Side-chain swaps in an antibody Fv against a bacterial DUF7668 domain-containing protein

An isoleucine one position from the end of the target sequence is the landmark of this site, with two aromatic rings of the starting antibody resting against it. The target is a bacterial DUF7668 domain-containing protein, and the binder is an Fv with a heavy chain (HC) and a light chain (LC). Every structure and outcome here is computed, and none rests on a binding measurement.

Target: MDLELSTFIPIIKEMVYHISIDDYASIERKGQNGDILVEDLAYVIHLYPYTIIPLPDEAFDLAESYFIEEKKSLDVYIPFWTKEEGRSDLMLALSCYINDGAEEVIIYDVYIP

Starting Fv: VH: EVQLVQSGAEVKKPGSSVKVSCKASGYTFTYYLIHWVRQAPGQGLEWIGEINPARGETKYNQKFKDRATLTVDKSTSTAYMELSSLRSEDTAVYYCAREGFSILQPELDVWGQGTLVTVSS VL: DIQMTQSPSSVSASVGDRVTITCKASQSVGNYLAWYQQKPGKSPKLLIYKGNRLASGVPSRFSDSGSGTDFTLTISSLQPEDFATYFCQQYYSTPWTFGGGTKVEIK

Predicted starting complex, target first:
Amino acid sequence: MDLELSTFIPIIKEMVYHISIDDYASIERKGQNGDILVEDLAYVIHLYPYTIIPLPDEAFDLAESYFIEEKKSLDVYIPFWTKEEGRSDLMLALSCYINDGAEEVIIYDVYIP
Amino acid sequence: EVQLVQSGAEVKKPGSSVKVSCKASGYTFTYYLIHWVRQAPGQGLEWIGEINPARGETKYNQKFKDRATLTVDKSTSTAYMELSSLRSEDTAVYYCAREGFSILQPELDVWGQGTLVTVSS
Amino acid sequence: DIQMTQSPSSVSASVGDRVTITCKASQSVGNYLAWYQQKPGKSPKLLIYKGNRLASGVPSRFSDSGSGTDFTLTISSLQPEDFATYFCQQYYSTPWTFGGGTKVEIK
Repeated sequence: MDLELSTFIPIIKEMVYHISIDDYASIERKGQNGDILVEDLAYVIHLYPYTIIPLPDEAFDLAESYFIEEKKSLDVYIPFWTKEEGRSDLMLALSCYINDGAEEVIIYDVYIP
Repeated sequence: EVQLVQSGAEVKKPGSSVKVSCKASGYTFTYYLIHWVRQAPGQGLEWIGEINPARGETKYNQKFKDRATLTVDKSTSTAYMELSSLRSEDTAVYYCAREGFSILQPELDVWGQGTLVTVSS
Repeated sequence: DIQMTQSPSSVSASVGDRVTITCKASQSVGNYLAWYQQKPGKSPKLLIYKGNRLASGVPSRFSDSGSGTDFTLTISSLQPEDFATYFCQQYYSTPWTFGGGTKVEIK
């Protein structure tokens, strides 16, 4: 069974909302930082010179997703949005999967391509 | 093409200062930290410091804190490293390098060609 | 400061040989370790980052193992273009520090 991006959209929106208000504690509590330190996530977000805002619905039209058979996960790449840019050059890289019947979304990078 | 192009070799006397330039092209200059690293002849690499071109914020290796000054000129996409009170042990090739903008790959991904600074009387 | 100790300082090897280079950090750097290749008169070139990931365009004969304090760069079958000096570097904390280098020479 292939995973669909639409399954994870609510979690991704909530995750980016928390980033937009500097709530890294919620990300860590949910384990969404995976193997990265939330301090490194916060650092990179603050290093970027523009203001991250919650994703508008149209942001998901720009997402690229790839199913990874060996991991049973959906890798998702989506631009952030900022107050200054709208669609940003800054990318969010996610690993999305089902764990014991629950949808999970893990941040694995924030980067400029 | 992403490039960092440095100024030419310099010969300096002890006690003087040198200012090395590093011109960036092919990318948005203000997005990426610029680092400075030196290599004395036949020796390893030594980190001098970094600068955030967007904000002008700097971090220095404490060894150089009193003598090194990192600056940028955003209008020309150029970073500068000035080293004062030069000594013969400051003879080295000085490199600028760009830090990748990424949690996973914040390593130095693009390097300038190097600038030889020779300090001799 | 985190000190990076490389060994050996040089190794003589023939084309086709397996070459290993070690790097030891004075305290844990997690996986925040990079390897660079430098040929005479050239700037360093990134080979490996995050302790075990190949940079773009780097051949698969290069690999790294380890984490924390002990890292090993391996060249599985040495090629003529691999004769160079290799440096490790930690980027866990500032100041960023480099190993002393390992020169790989033709024997």

Numbering runs sequentially along each chain, without an antibody scheme. Binder residues carry HC or LC, and residues without a chain label belong to the target. Each variant is built from and compared with the reference, the best design so far.

Variant 1 combines HC Y31P and HC F101L. HC Tyr31 lies against target Tyr48, Pro49 and Ile112 and hydrogen-bonds to Asp89, while HC Phe101 nestles among Val44, Leu47, Tyr48, Leu90 and Ile112. The modelled interaction gets weaker. Proline loses Asp89, and leucine reaches only Val44, Tyr111 and Ile112, giving up a backbone hydrogen bond to the last. Gains elsewhere, including a bond from HC Glu99 to Tyr43, apparently cannot make up for the missing aromatic rings.

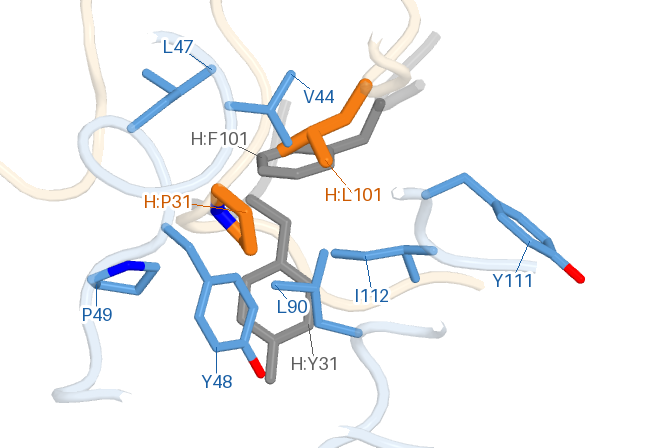
HC F101L and HC Y31P near target Val44, Tyr48, Pro49 and Ile112, with old side chains gray, new ones orange and target residues blue. In every panel, a dashed line is a polar contact in that particular model; the text goes by what most predictions agree on, which may be fewer bonds.

Variant 2 pairs HC Y31R with HC I103T. The tyrosine bonds to target Asp89, and the isoleucine, in CDR-H3, contacts Ile36, Leu41, Val44 and Val110. Predicted affinity falls sharply. The complex cannot be placed reliably, so the new contacts are unknown, but both swaps bring more polar groups to largely hydrophobic surfaces.

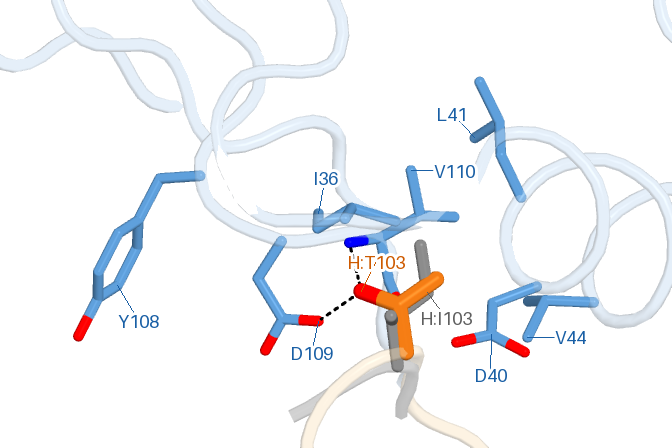
HC I103T with target Ile36, Leu41, Val44 and Val110.

Variant 3 carries HC L33F and HC S102G. The CDR-H1 leucine leans on target Leu47, and the serine hydrogen-bonds to Asp109 and touches Tyr111. The pair is computed to be strongly unfavorable, leaving the binding geometry uncertain. Glycine removes the hydroxyl and may loosen the loop, while phenylalanine may crowd Leu47.

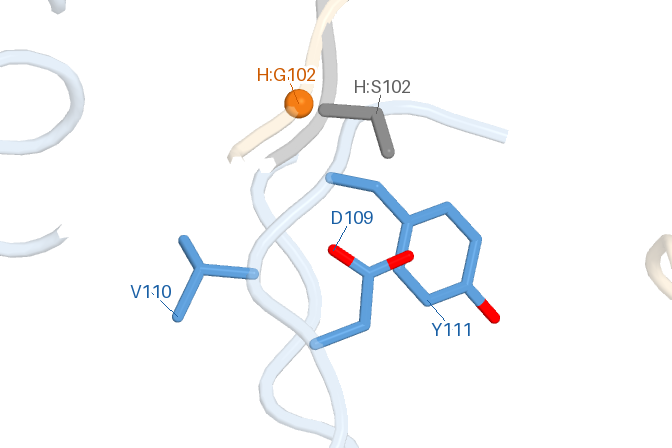
HC S102G beside target Asp109, Val110 and Tyr111.

Variant 4 joins HC L33F, again next to target Leu47, to LC Y32F, which replaces a CDR-L1 tyrosine hydrogen-bonded to Asp40. This is expected to be a much weaker binder, and no dependable structure emerges. Phenylalanine cannot make the bond to Asp40, though HC L33F could account for much of the loss both here and in variant 3.

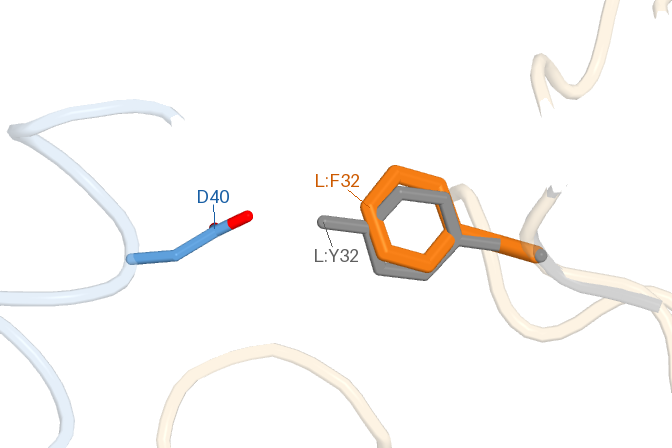
LC Y32F and target Asp40, with the variant laid onto the earlier design's pose.

Variant 5 makes HC Q105L in CDR-H3 and LC N52G in CDR-L2. Neither original residue touches the target consistently. Predicted affinity rises, and both swaps enter the reference. The replacements also lack persistent contacts, so the interface offers no direct explanation.

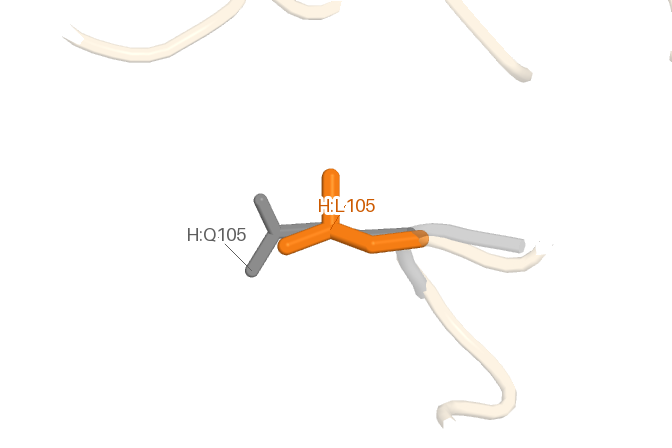
HC Q105L, with no target residue near enough to draw.

Variant 6 introduces HC F101W and HC S102V. The phenylalanine occupies the hydrophobic patch between target Val44 and Ile112, and the serine bonds to Asp109. The modelled interaction gets far weaker, with no trustworthy placement. Tryptophan may be too large for the patch, and valine has no hydroxyl to offer the aspartate.

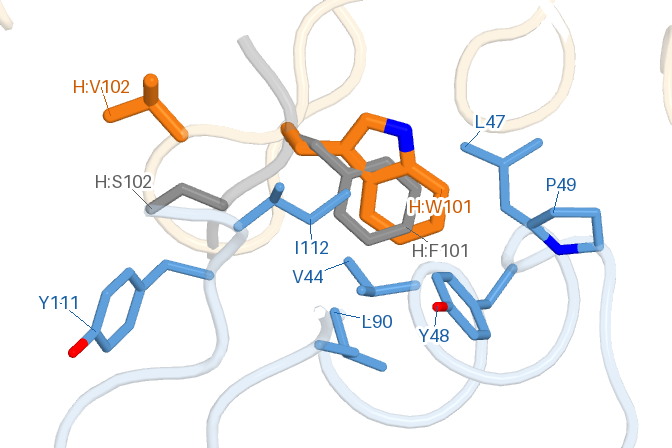
HC F101W and HC S102V among target Val44, Leu47, Tyr111 and Ile112.

Variant 7 brings together HC I103Y, HC L104H and LC Y32H. The isoleucine sits by target Ile36 and Val110, the leucine meets Asp109 through packing and a backbone hydrogen bond, and the tyrosine bonds to Asp40. Predicted affinity drops steeply. The new contacts are unresolved, and forcing a tyrosine into an isoleucine's space is only one plausible cause.

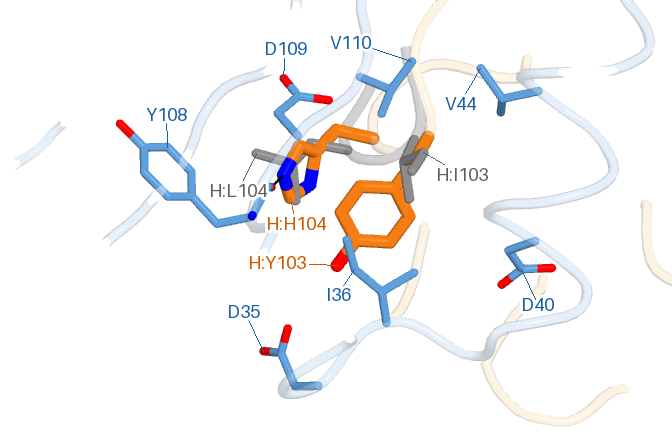
HC I103Y and HC L104H near target Ile36, Tyr108, Asp109 and Val110.

Variant 8 has HC N52Y, HC E99D and HC F101M. The asparagine grazes target Leu47, the glutamate just reaches Tyr43, and the phenylalanine fills its hydrophobic patch. The set is computed to be highly unfavorable and yields no clear binding mode. Flexible methionine may stand in poorly for a flat ring, though the other swaps could contribute.

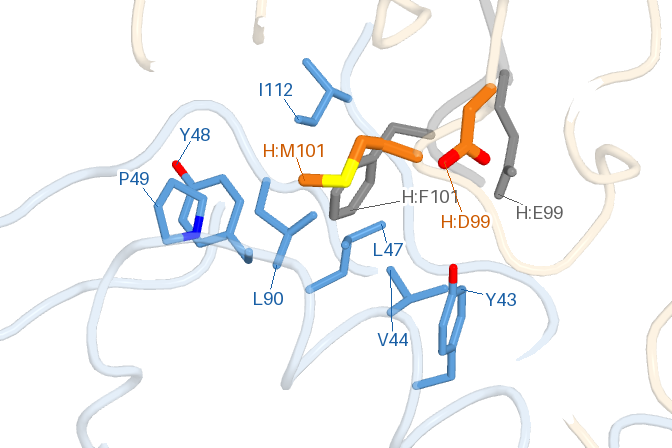
HC F101M and HC E99D with target Tyr43, Val44, Leu47 and Ile112.

Variant 9 couples HC S102P with LC K50E. The serine bonds to target Asp109, and the CDR-L2 lysine forms a salt bridge with Asp40. A far weaker binder is expected. The structure is too uncertain to interpret, but glutamate would probably repel Asp40, and proline removes the hydroxyl while constraining the backbone.

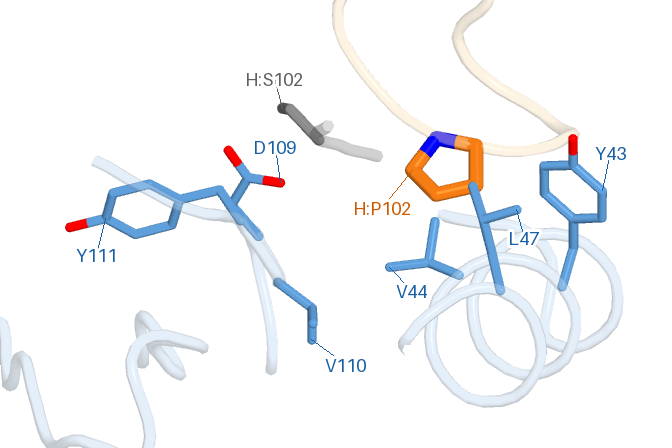
HC S102P near target Asp109, Val110 and Tyr111, with the variant superimposed on the earlier design's pose.

Variant 10 consists of HC T30I, HC E99Q and HC D109E. HC Glu99 brushes target Tyr43, while the other two make no lasting contact. The modelled interaction gets much stronger, and this becomes the reference. HC Gln99 now hydrogen-bonds to Tyr43, HC Ile30 rests on Pro49, and HC Leu105 settles against Asp40 and Tyr43. HC Ile103 trades its backbone bond to target Asp109 for packing. A neutral amide may suit this acidic target better than a carboxylate, but no single swap can be credited.

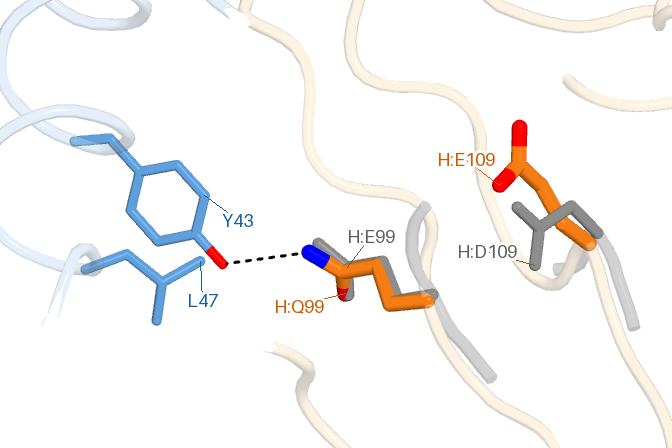
HC E99Q and HC D109E with target Tyr43 and Leu47.

Variant 11 applies HC Y31E and HC F101W to the two rings that share target Tyr48 and Ile112. Predicted affinity falls a long way, and the Fv finds no convincing position. Glutamate would put a negative charge near Asp89, and tryptophan may again be too bulky.

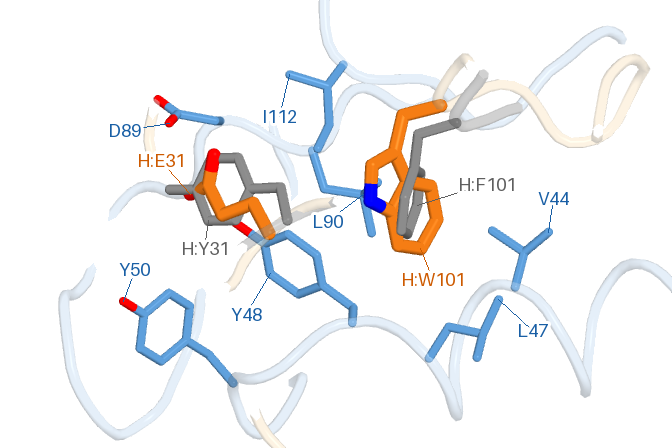
HC F101W and HC Y31E beside target Tyr48, Asp89, Leu90 and Ile112.

Variant 12 contains HC L105V and LC K50R. The leucine lies on target Asp40 and Tyr43, and the lysine pairs with Asp40. These swaps are computed to be very unfavorable. Valine no longer holds contact, and arginine leaves Asp40 for Ile36 and the backbone of Asp35. HC Gln99 loses its bond to Tyr43 and HC Tyr32 its contact with Ile112, although CDR-H3 gains backbone bonds to target Asp109. Reach and shape appear to matter even when charge and hydrophobic character are kept.

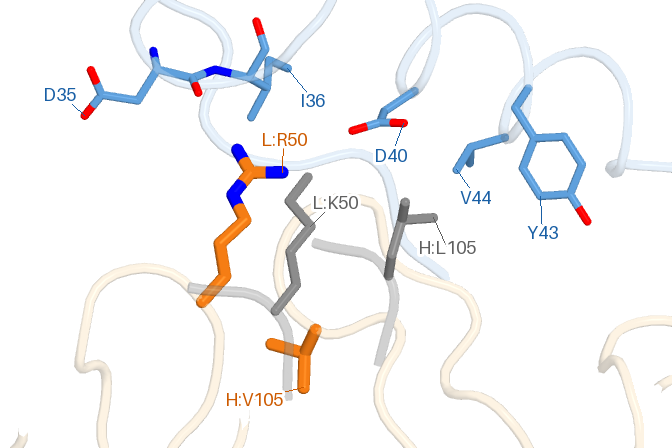
LC K50R and HC L105V around target Asp35, Ile36, Asp40 and Tyr43.

Variant 13 uses HC Y31S and HC F101V. The original rings together cover target Val44, Leu47, Tyr48, Pro49, Asp89, Leu90 and Ile112. The modelled interaction gets considerably weaker, without a reliable pose. Such short side chains probably leave much of that surface uncovered.

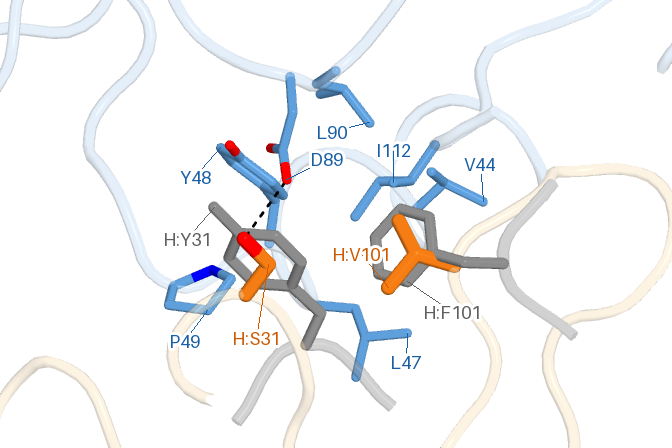
HC F101V and HC Y31S with target Val44, Tyr48, Asp89 and Ile112.

Variant 14 combines HC I103V and HC E107T. The isoleucine contacts target Ile36, Leu41, Val44, Asp109 and Val110, while the glutamate has no regular target partner. Predicted affinity rises, so both swaps are kept. Valine preserves those contacts and the backbone bond to Val110, and threonine remains without a partner. A neater fit or less negative charge might help, but the contacts do not explain the gain.

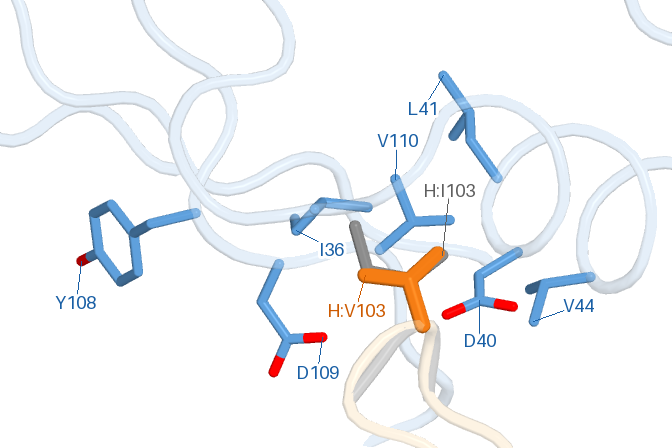
HC I103V among target Ile36, Leu41, Val44 and Val110.

Variant 14 is the best overall and is expected to be a much stronger binder than the start. It carries HC T30I, E99Q, I103V, Q105L, E107T and D109E, plus LC N52G.

Final Fv: VH: EVQLVQSGAEVKKPGSSVKVSCKASGYTFIYYLIHWVRQAPGQGLEWIGEINPARGETKYNQKFKDRATLTVDKSTSTAYMELSSLRSEDTAVYYCARQGFSVLLPTLEVWGQGTLVTVSS VL: DIQMTQSPSSVSASVGDRVTITCKASQSVGNYLAWYQQKPGKSPKLLIYKGGRLASGVPSRFSDSGSGTDFTLTISSLQPEDFATYFCQQYYSTPWTFGGGTKVEIK

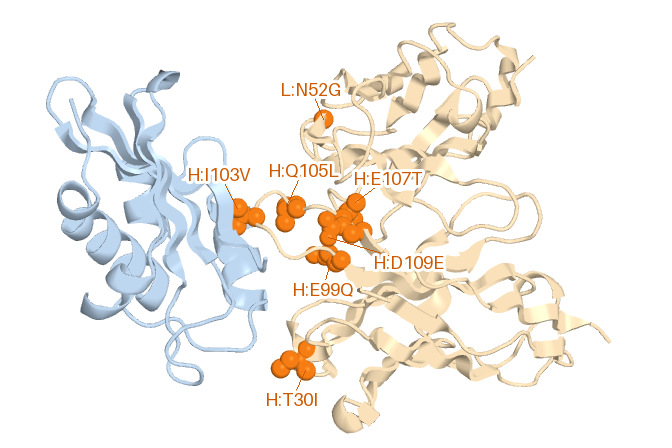
The whole final complex, with the target pale blue, the binder pale orange and side chains that differ from the start as orange spheres.

For this target, the predictions favor two aromatic anchors around Tyr48 and Ile112: HC Phe101 on the hydrophobic patch, and HC Tyr31, which in the final model also hydrogen-bonds to Glu85 and Asp89. CDR-H3 holds the target's last stretch through backbone bonds to Val110 and Ile112, with a hydroxyl at HC 102 for target Asp109 and a compact aliphatic side chain at HC 103. Leucines at HC 33, 104 and 105 supply the surrounding packing. On the helix, the favored partners are a neutral amide at HC 99 for Tyr43, and LC Tyr32 and LC Lys50 for Asp40.

The predictions argue against resizing the aromatic anchors, placing polar or bulky groups at HC 103, enlarging HC 33, shortening HC 105, or replacing the partners of the target's aspartates. Since every variant changes several residues at once, each of these preferences remains an inference.